A binder for this site on chorismate lyase from Moraxellaceae has to handle two kinds of chemistry side by side: a helix bearing exposed carboxylates, and a neighbouring strand and loop that present small or nonpolar side chains and backbone groups. The binder here is a nanobody of 113 residues. All structures and binding effects described below come from computation, and none from experiment.

Target sequence: MQNQPMPPKIFSHLPNELHHTKLASWLVANGSLTAKIEQFSAQKLIVKPTFEGRQMLTLPEIKQLQLPMRPHSAWVRESLLFGKAGESAWIKARSVFGFHILSGKGRKLANLGQCPIGYVIFARPCAVLVNRHYQLTADGWQRQSVYRWYGKHLLISEIFLSDFVDKYLS

Starting nanobody: DVQLVESGGGLVQPGGSLRLSCAASESLPSIPNVAWYRQGPGEQRELVAVITRYGRARYADSVKGRFTISRDNAKNMVYLLMSNLRPEDTAVYYCNRSERSPWGQGTQVTVSS

Co-folded model of the target and the binder:
Amino acid sequence: MQNQPMPPKIFSHLPNELHHTKLASWLVANGSLTAKIEQFSAQKLIVKPTFEGRQMLTLPEIKQLQLPMRPHSAWVRESLLFGKAGESAWIKARSVFGFHILSGKGRKLANLGQCPIGYVIFARPCAVLVNRHYQLTADGWQRQSVYRWYGKHLLISEIFLSDFVDKYLS
Amino acid sequence: DVQLVESGGGLVQPGGSLRLSCAASESLPSIPNVAWYRQGPGEQRELVAVITRYGRARYADSVKGRFTISRDNAKNMVYLLMSNLRPEDTAVYYCNRSERSPWGQGTQVTVSS
Repeated sequence: MQNQPMPPKIFSHLPNELHHTKLASWLVANGSLTAKIEQFSAQKLIVKPTFEGRQMLTLPEIKQLQLPMRPHSAWVRESLLFGKAGESAWIKARSVFGFHILSGKGRKLANLGQCPIGYVIFARPCAVLVNRHYQLTADGWQRQSVYRWYGKHLLISEIFLSDFVDKYLS
Repeated sequence: DVQLVESGGGLVQPGGSLRLSCAASESLPSIPNVAWYRQGPGEQRELVAVITRYGRARYADSVKGRFTISRDNAKNMVYLLMSNLRPEDTAVYYCNRSERSPWGQGTQVTVSS
């Protein structure tokens, strides 16, 4: 499926206003965000799961995963990521993956607990970035990455929370 | 539970200006971000502007350079100053702390000659 023009609020490339910002290098970074955070903070990432289970997908998620335009459900995991002890969360993360990956080689994704998803999908085999979009949200800039892993697609949405960005990446 | 109440909408001619107000029912400083959204006729609600606890503002491309968001923590108020208004700015405007928080009634802005 070809990339389509995104609605005015969703970008298929980094918006020009973000070029030359410290945040830009985080939004476009390949590979494990967990590793980047831990290298930056010199501390282990703390993951606080806030939701995990079956959920109906939003219309933007259906479009980004290039699924048929009808209702879909998936396994969803939401977490807050803390880069430094005693600080507010740095990232609000939402991972979406289909049940077919959970019934096969990716079944451990349903049982991560406090394990960062990046430790699993960027190990062996390593997930491959297929597409990424950016969106300004009320909580901060969001990147939404579609990965291919074990031949299936999953979506990881990460909001770079404004307290983190304002303190460290402005 | 903090409630945000919109006001200040009205009818204005193209090129005109209008200031919207968002009154917080209690401590605004406890809210990291406040955002203005709008929903035009038959359209989905869209983000317009965001202001952080530290006063950093961000804007949708469609309003950049014309709208200014500001935050007065002492008065528990957030404002949206809209300048050089266009007919496509016609919408119900909402302030909210996140898309998952309850929405208020909004305030109607109509830009028409």

Numbering runs sequentially along each chain and follows no antibody scheme. Each round alters the parent, meaning the best design so far.

## Round 1: R58L

Arg58, in the binder's CDR2, packs against target Leu136. With leucine in its place, predicted affinity rises sharply, and this variant becomes the parent. Leu58 keeps the contact while the pose shifts, bringing binder Leu47 against target Ala138 and binder Asp61 into a salt bridge with target Lys9. A nonpolar side chain probably suits Leu136 better than a charged one that is costly to shield from water.

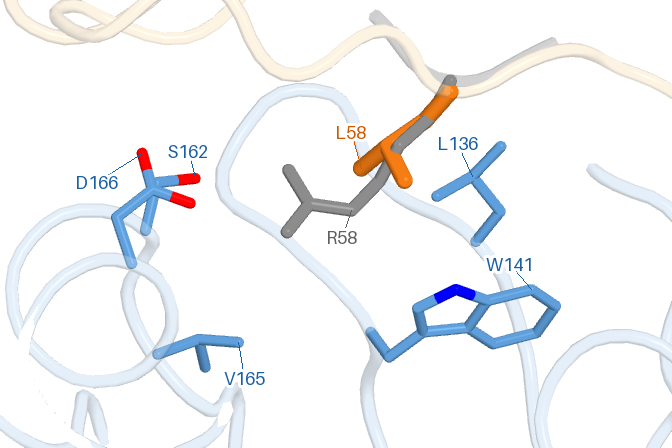
R58L near target Leu136 and Trp141, with the old side chain gray, the new one orange and target residues blue. Throughout, dashed lines are the polar contacts of just the one model drawn; the discussion ignores those that don't recur across predictions.

## Round 2: N33E and Y54D

The binder's Asn33, in CDR1, hydrogen-bonds to target Ser162 and the backbone of Ala138, while its Tyr54, in CDR2, rests on target Asp166. Predicted binding is greatly reduced. The variant cannot be placed reliably on the target. Two added carboxylates facing an acidic surface may be repelled, though their effects cannot be separated.

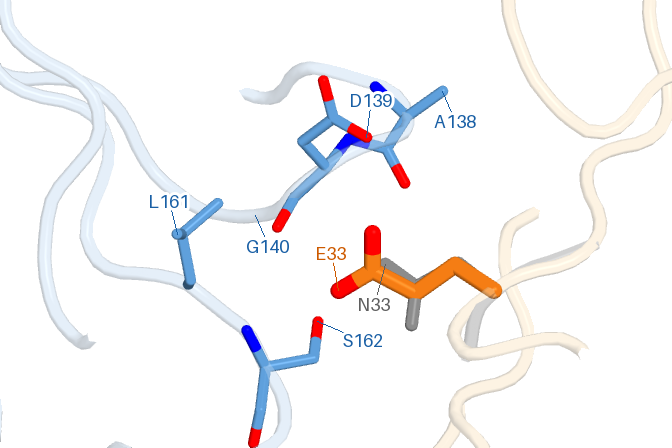
N33E, overlaid on the parent's pose, near target Ala138, Asp139 and Ser162.

## Round 3: N33I and R100Q

These substitutions replace the hydrogen-bonding Asn33 and the binder's Arg100, a CDR3 residue without a lasting target contact in the parent. The variant is expected to be a much weaker binder. In a different pose, Ile33 lies against target Gly140 and Ser162, and Gln100 touches target Pro8 and hydrogen-bonds to Gln135. Isoleucine's side chain cannot make hydrogen bonds, which may matter, but either change could contribute.

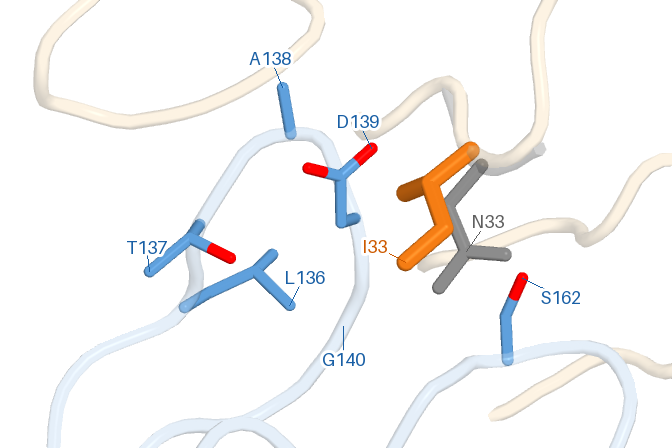
N33I near target Ala138, Gly140 and Ser162, with the parent overlaid on the new pose.

## Round 4: Y54K

Lysine replaces the binder's Tyr54, whose ring lies on target Asp166. Predicted affinity increases, and the substitution is carried forward. Lys54 also packs against Asp166, and binder Asn33 gains a hydrogen bond to the backbone of target Asp139. No salt bridge from the lysine appears, but its positive charge plausibly suits the acidic helix.

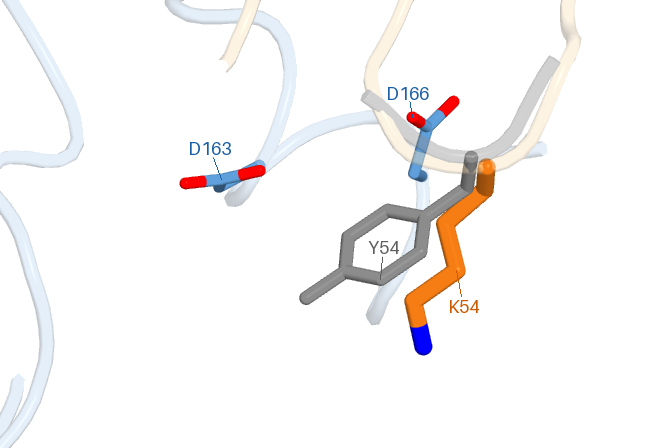
Y54K beside target Asp163 and Asp166.

## Round 5: P29S

Pro29, in the binder's CDR1, has no consistent contact with the target. With serine there, predicted binding is essentially unchanged, so the parent stays. Ser29 makes no consistent contact either, suggesting that this position contributes little.

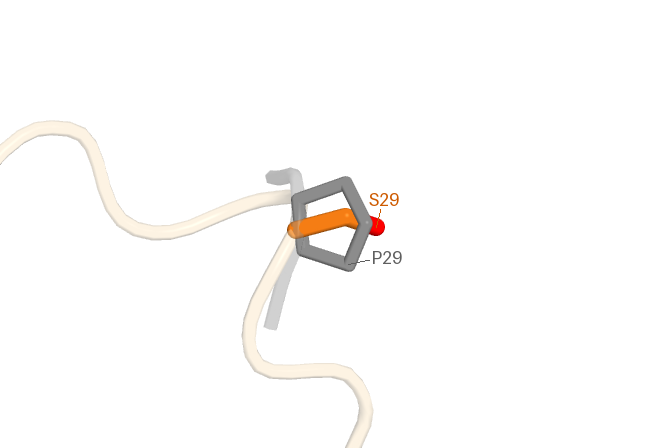
P29S, with no target residue close enough to draw.

## Round 6: R53M and R56K

Two CDR2 arginines change together. Arg53 forms a salt bridge with target Asp163, while Arg56 forms one with target Asp166 and leans on Val165. Predicted affinity falls steeply. No trustworthy pose emerges. Methionine removes a charge and lysine offers fewer hydrogen-bond donors than arginine, so both links to the helix may suffer.

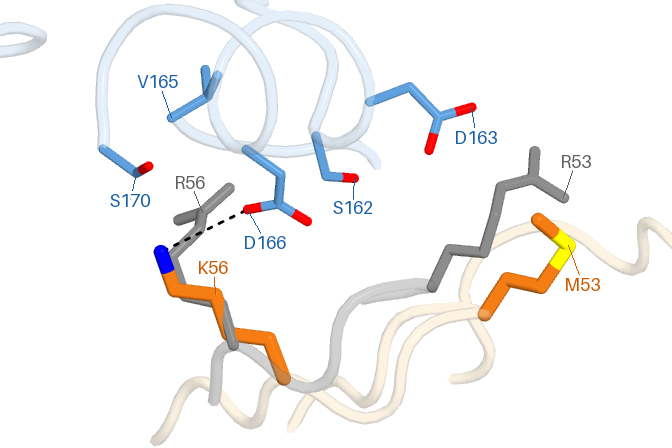
R53M and R56K near target Asp163, Val165 and Asp166.

## Round 7: V50M

The binder's Val50, in CDR2, sits against target Ala138. The methionine variant is expected to be a weaker binder. Met50 still touches Ala138, but binder Asn33 loses its bond to the target's Asp139 backbone. The longer side chain may disturb how this loop settles against the nanobody.

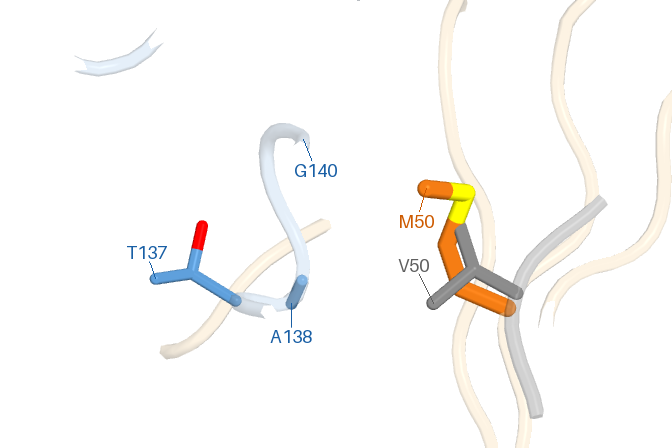
V50M near target Thr137, Ala138 and Gly140.

## Round 8: R53H

Histidine replaces the binder arginine that pairs with target Asp163. Predicted affinity is much lower. His53 touches and hydrogen-bonds to Asp163, but the salt bridge is gone and the pose shifts. Binder Asn33, Lys54 and Arg56 each lose a contact, while binder Ala35 reaches target Ala138 and binder Arg100 pairs with target Glu78. A shorter, mostly neutral side chain seems a poor substitute for arginine.

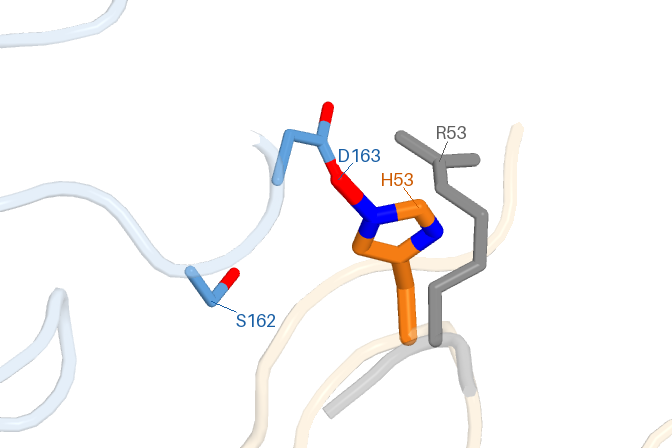
R53H beside target Ser162 and Asp163.

## Round 9: R53G and K54T

The binder's Arg53 and Lys54 meet target Asp163 and Asp166, respectively. Replacing both makes predicted affinity decrease markedly. Gly53 has no stable contact, Thr54 hydrogen-bonds to Asp166, and binder Asn33 and Arg56 lose their contacts with target Asp139 and Val165. Removing two positive charges opposite the acidic helix is a likely cause.

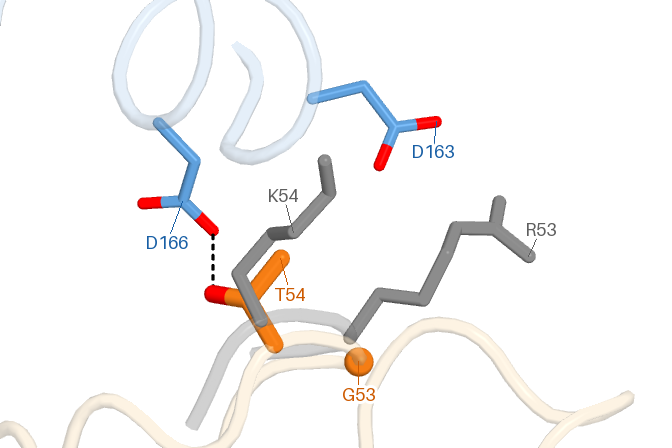
R53G and K54T near target Asp163 and Asp166.

## Round 10: V50F

An aromatic ring takes the place of binder Val50, next to target Ala138. Predicted binding is strongly reduced. Phe50 reaches target Leu136 as well as Ala138, yet binder Asn33 again loses its bond to target Asp139. As with methionine, the extra bulk may unsettle the neighbouring loop.

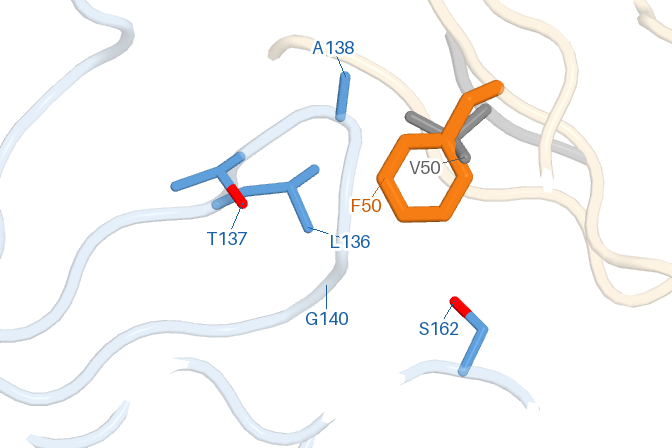
V50F near target Leu136, Thr137 and Ala138.

## Round 11: N33P

In the parent, Asn33 hydrogen-bonds to target Ser162 and the backbones of Ala138 and Asp139. With proline, predicted affinity falls. Pro33 only grazes Ser162, although binder Leu47 and Thr52 gain packing against target Pro8 and Asp166. Those additions apparently do not repay the lost hydrogen bonds.

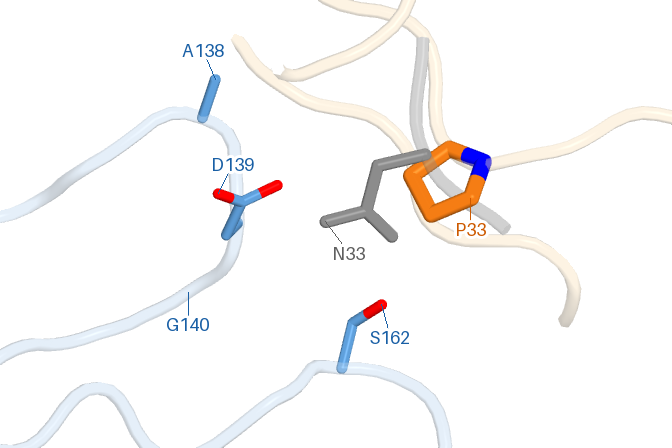
N33P near target Ala138, Asp139 and Ser162.

## Round 12: A35V and T52S

The binder's Ala35, in CDR1, scarcely reaches target Ala138, and its Thr52, in CDR2, packs on target Ser162 and hydrogen-bonds to Asp166. Predicted binding is improved, and both substitutions enter the parent. Val35 now packs against Ala138, while Ser52 keeps the hydrogen bond. Binder Tyr37 and Trp103 also meet target Pro5, and binder Leu58 meets target Trp141. Valine may fill a gap while serine frees room, but neither is tested alone.

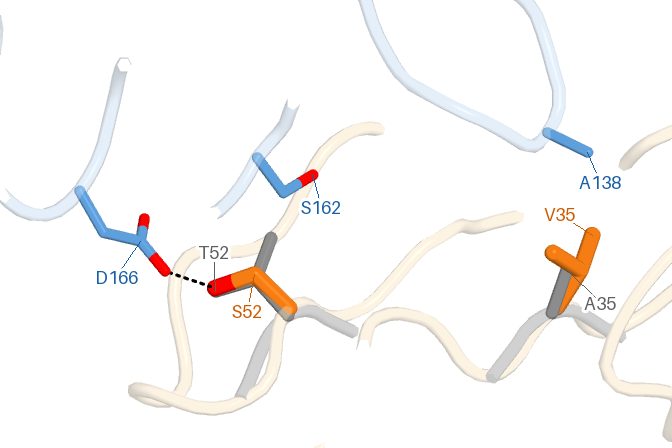
A35V and T52S near target Ala138, Ser162 and Asp166.

## Round 13: R53K and K54Y

Lysine replaces binder Arg53, the partner of target Asp163, and tyrosine returns in place of Lys54, which rests on target Asp166. Predicted affinity is far lower. Lys53 retains the salt bridge, and Tyr54 touches both aspartates and hydrogen-bonds to Asp163. The contacts alone do not explain the drop, although the pair removes a positive charge and reverses the substitution of round 4.

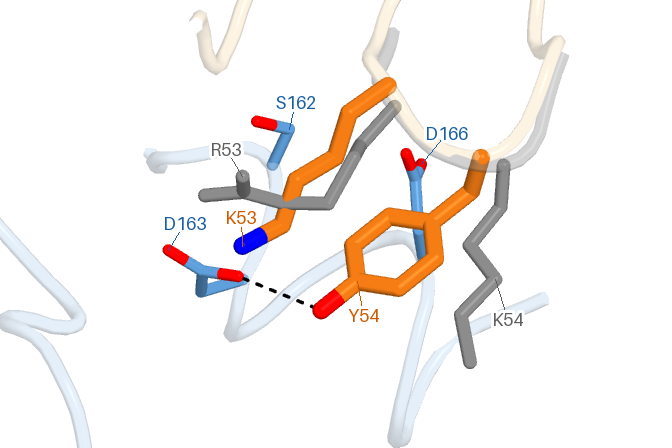
R53K and K54Y near target Asp163 and Asp166.

## Round 14: V50W

In the current parent, Val50 only brushes target Thr137 and Ala138. With tryptophan, predicted affinity decreases. Trp50 hydrogen-bonds to the backbone of both and packs against target Ala138, Gly140 and Ser162. However, binder Tyr37, Leu47 and Asp61 lose packing on target Pro5, Thr137 and Phe11, and binder Arg100 approaches the like-charged target Lys92. The ring appears to gain local contacts at the framework's expense.

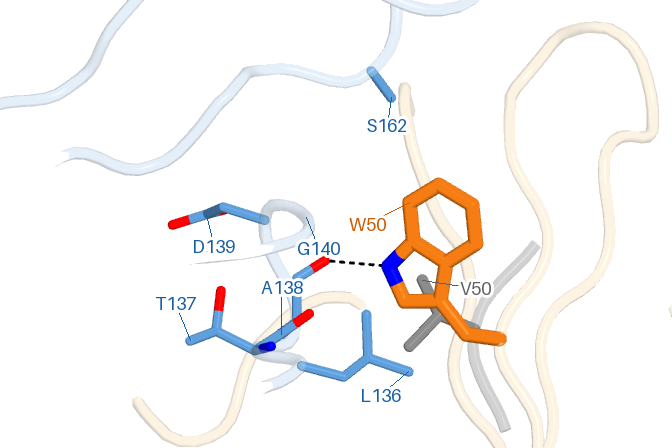
V50W near target Thr137, Ala138, Gly140 and Ser162.

## Round 15: S52Y and K54R

Both binder residues meet target Asp166, Ser52 through a hydrogen bond and Lys54 through packing. The double variant is expected to be a far weaker binder. Arg54 stays against Asp166, but Tyr52 gives up the hydrogen bond and lies on target Ser162. The pose shifts, losing the same three framework contacts as in round 14. Crowding by tyrosine is plausible, though the arginine may share responsibility.

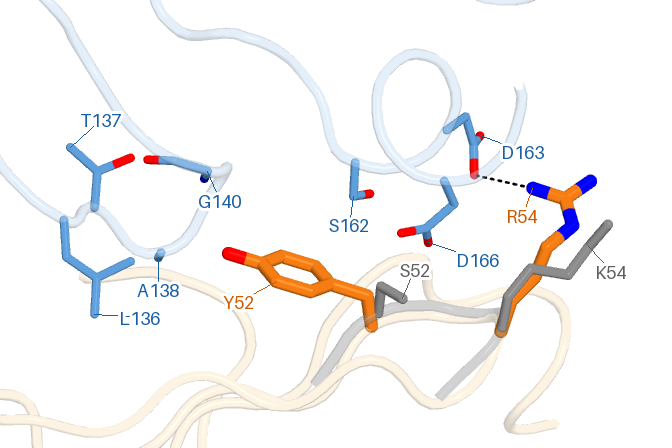
S52Y and K54R near target Ser162, Asp163 and Asp166.

## Round 16: R56Y

The binder's Arg56 both packs against target Val165 and pairs with Asp166. Substituting tyrosine makes predicted affinity fall a long way. Tyr56 preserves the packing but cannot form the salt bridge, which points to the charge pair as the more valuable interaction.

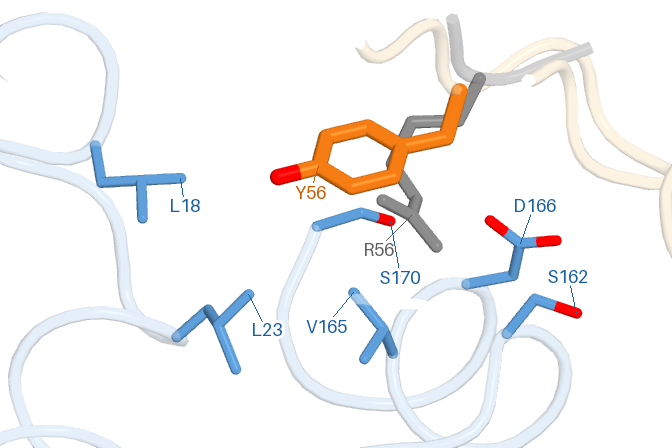
R56Y near target Val165 and Asp166.

## Round 17: R53N

Asparagine replaces binder Arg53, which is salt-bridged to target Asp163. Predicted binding is reduced. Asn53 makes only a glancing contact with target Asp166, probably lacking both the reach and the charge to engage Asp163.

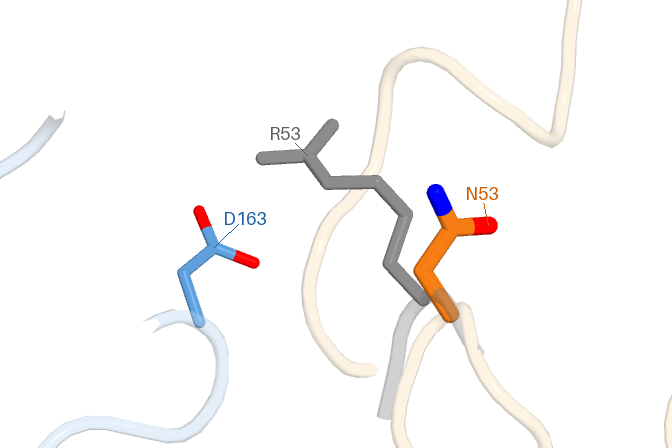
R53N beside target Asp163.

## Round 18: N33H

Histidine replaces binder Asn33, which bonds to target Ala138, Asp139 and Ser162. Predicted affinity is much lower, and the variant has no dependable pose. Although histidine is polar, its ring may be unable to reproduce the amide's hydrogen-bond geometry.

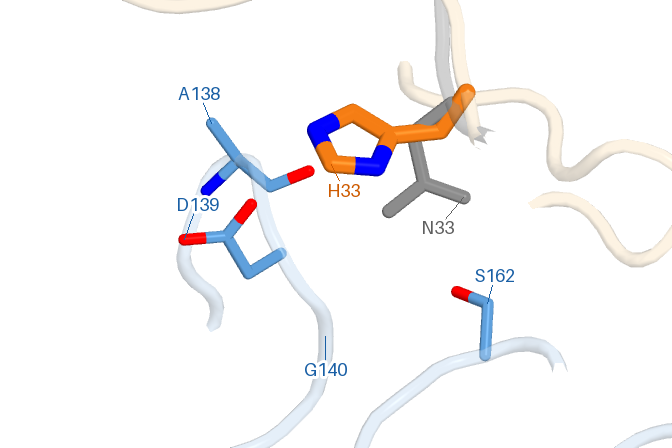
N33H, overlaid on the parent's pose, near target Ala138, Asp139 and Ser162.

## The resulting design

The best design is the one from round 12, carrying A35V, T52S, Y54K and R58L. It is expected to be a much stronger binder than the starting nanobody, and its interface is modelled with confidence.

Final nanobody: DVQLVESGGGLVQPGGSLRLSCAASESLPSIPNVVWYRQGPGEQRELVAVISRKGRALYADSVKGRFTISRDNAKNMVYLLMSNLRPEDTAVYYCNRSERSPWGQGTQVTVSS

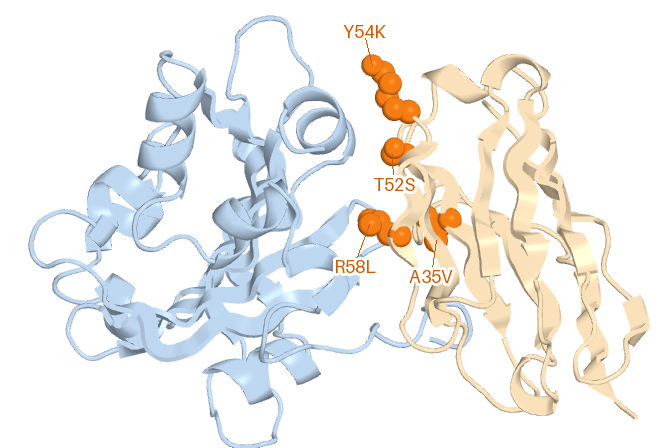
The final complex, with the target pale blue, the binder pale orange and side chains that differ from the start as orange spheres.

## What this target wants

The predictions favor positive charge opposite the target's acidic helix: binder Arg53 paired with Asp163, Arg56 paired with Asp166, and Lys54 alongside. They also favor Asn33, whose small amide links target Ser162 to the backbone of Ala138 and Asp139. At binder position 52, a small hydroxyl side chain supplies a further hydrogen bond to Asp166.

The target's strand and loop appear to suit modest nonpolar residues, with binder Leu58 against Leu136 and Trp141, and Leu47 and Val35 against Ala138. The evidence for Val35 and Ser52 applies only to the pair. Framework contacts with target Pro5, Met6, Lys9, Phe11 and Glu17 extend the modelled interface, although the residues making them are never varied.

The predictions argue against removing the CDR2 positive charges, replacing Asn33 or enlarging Val50, even when the new side chain makes more contacts of its own.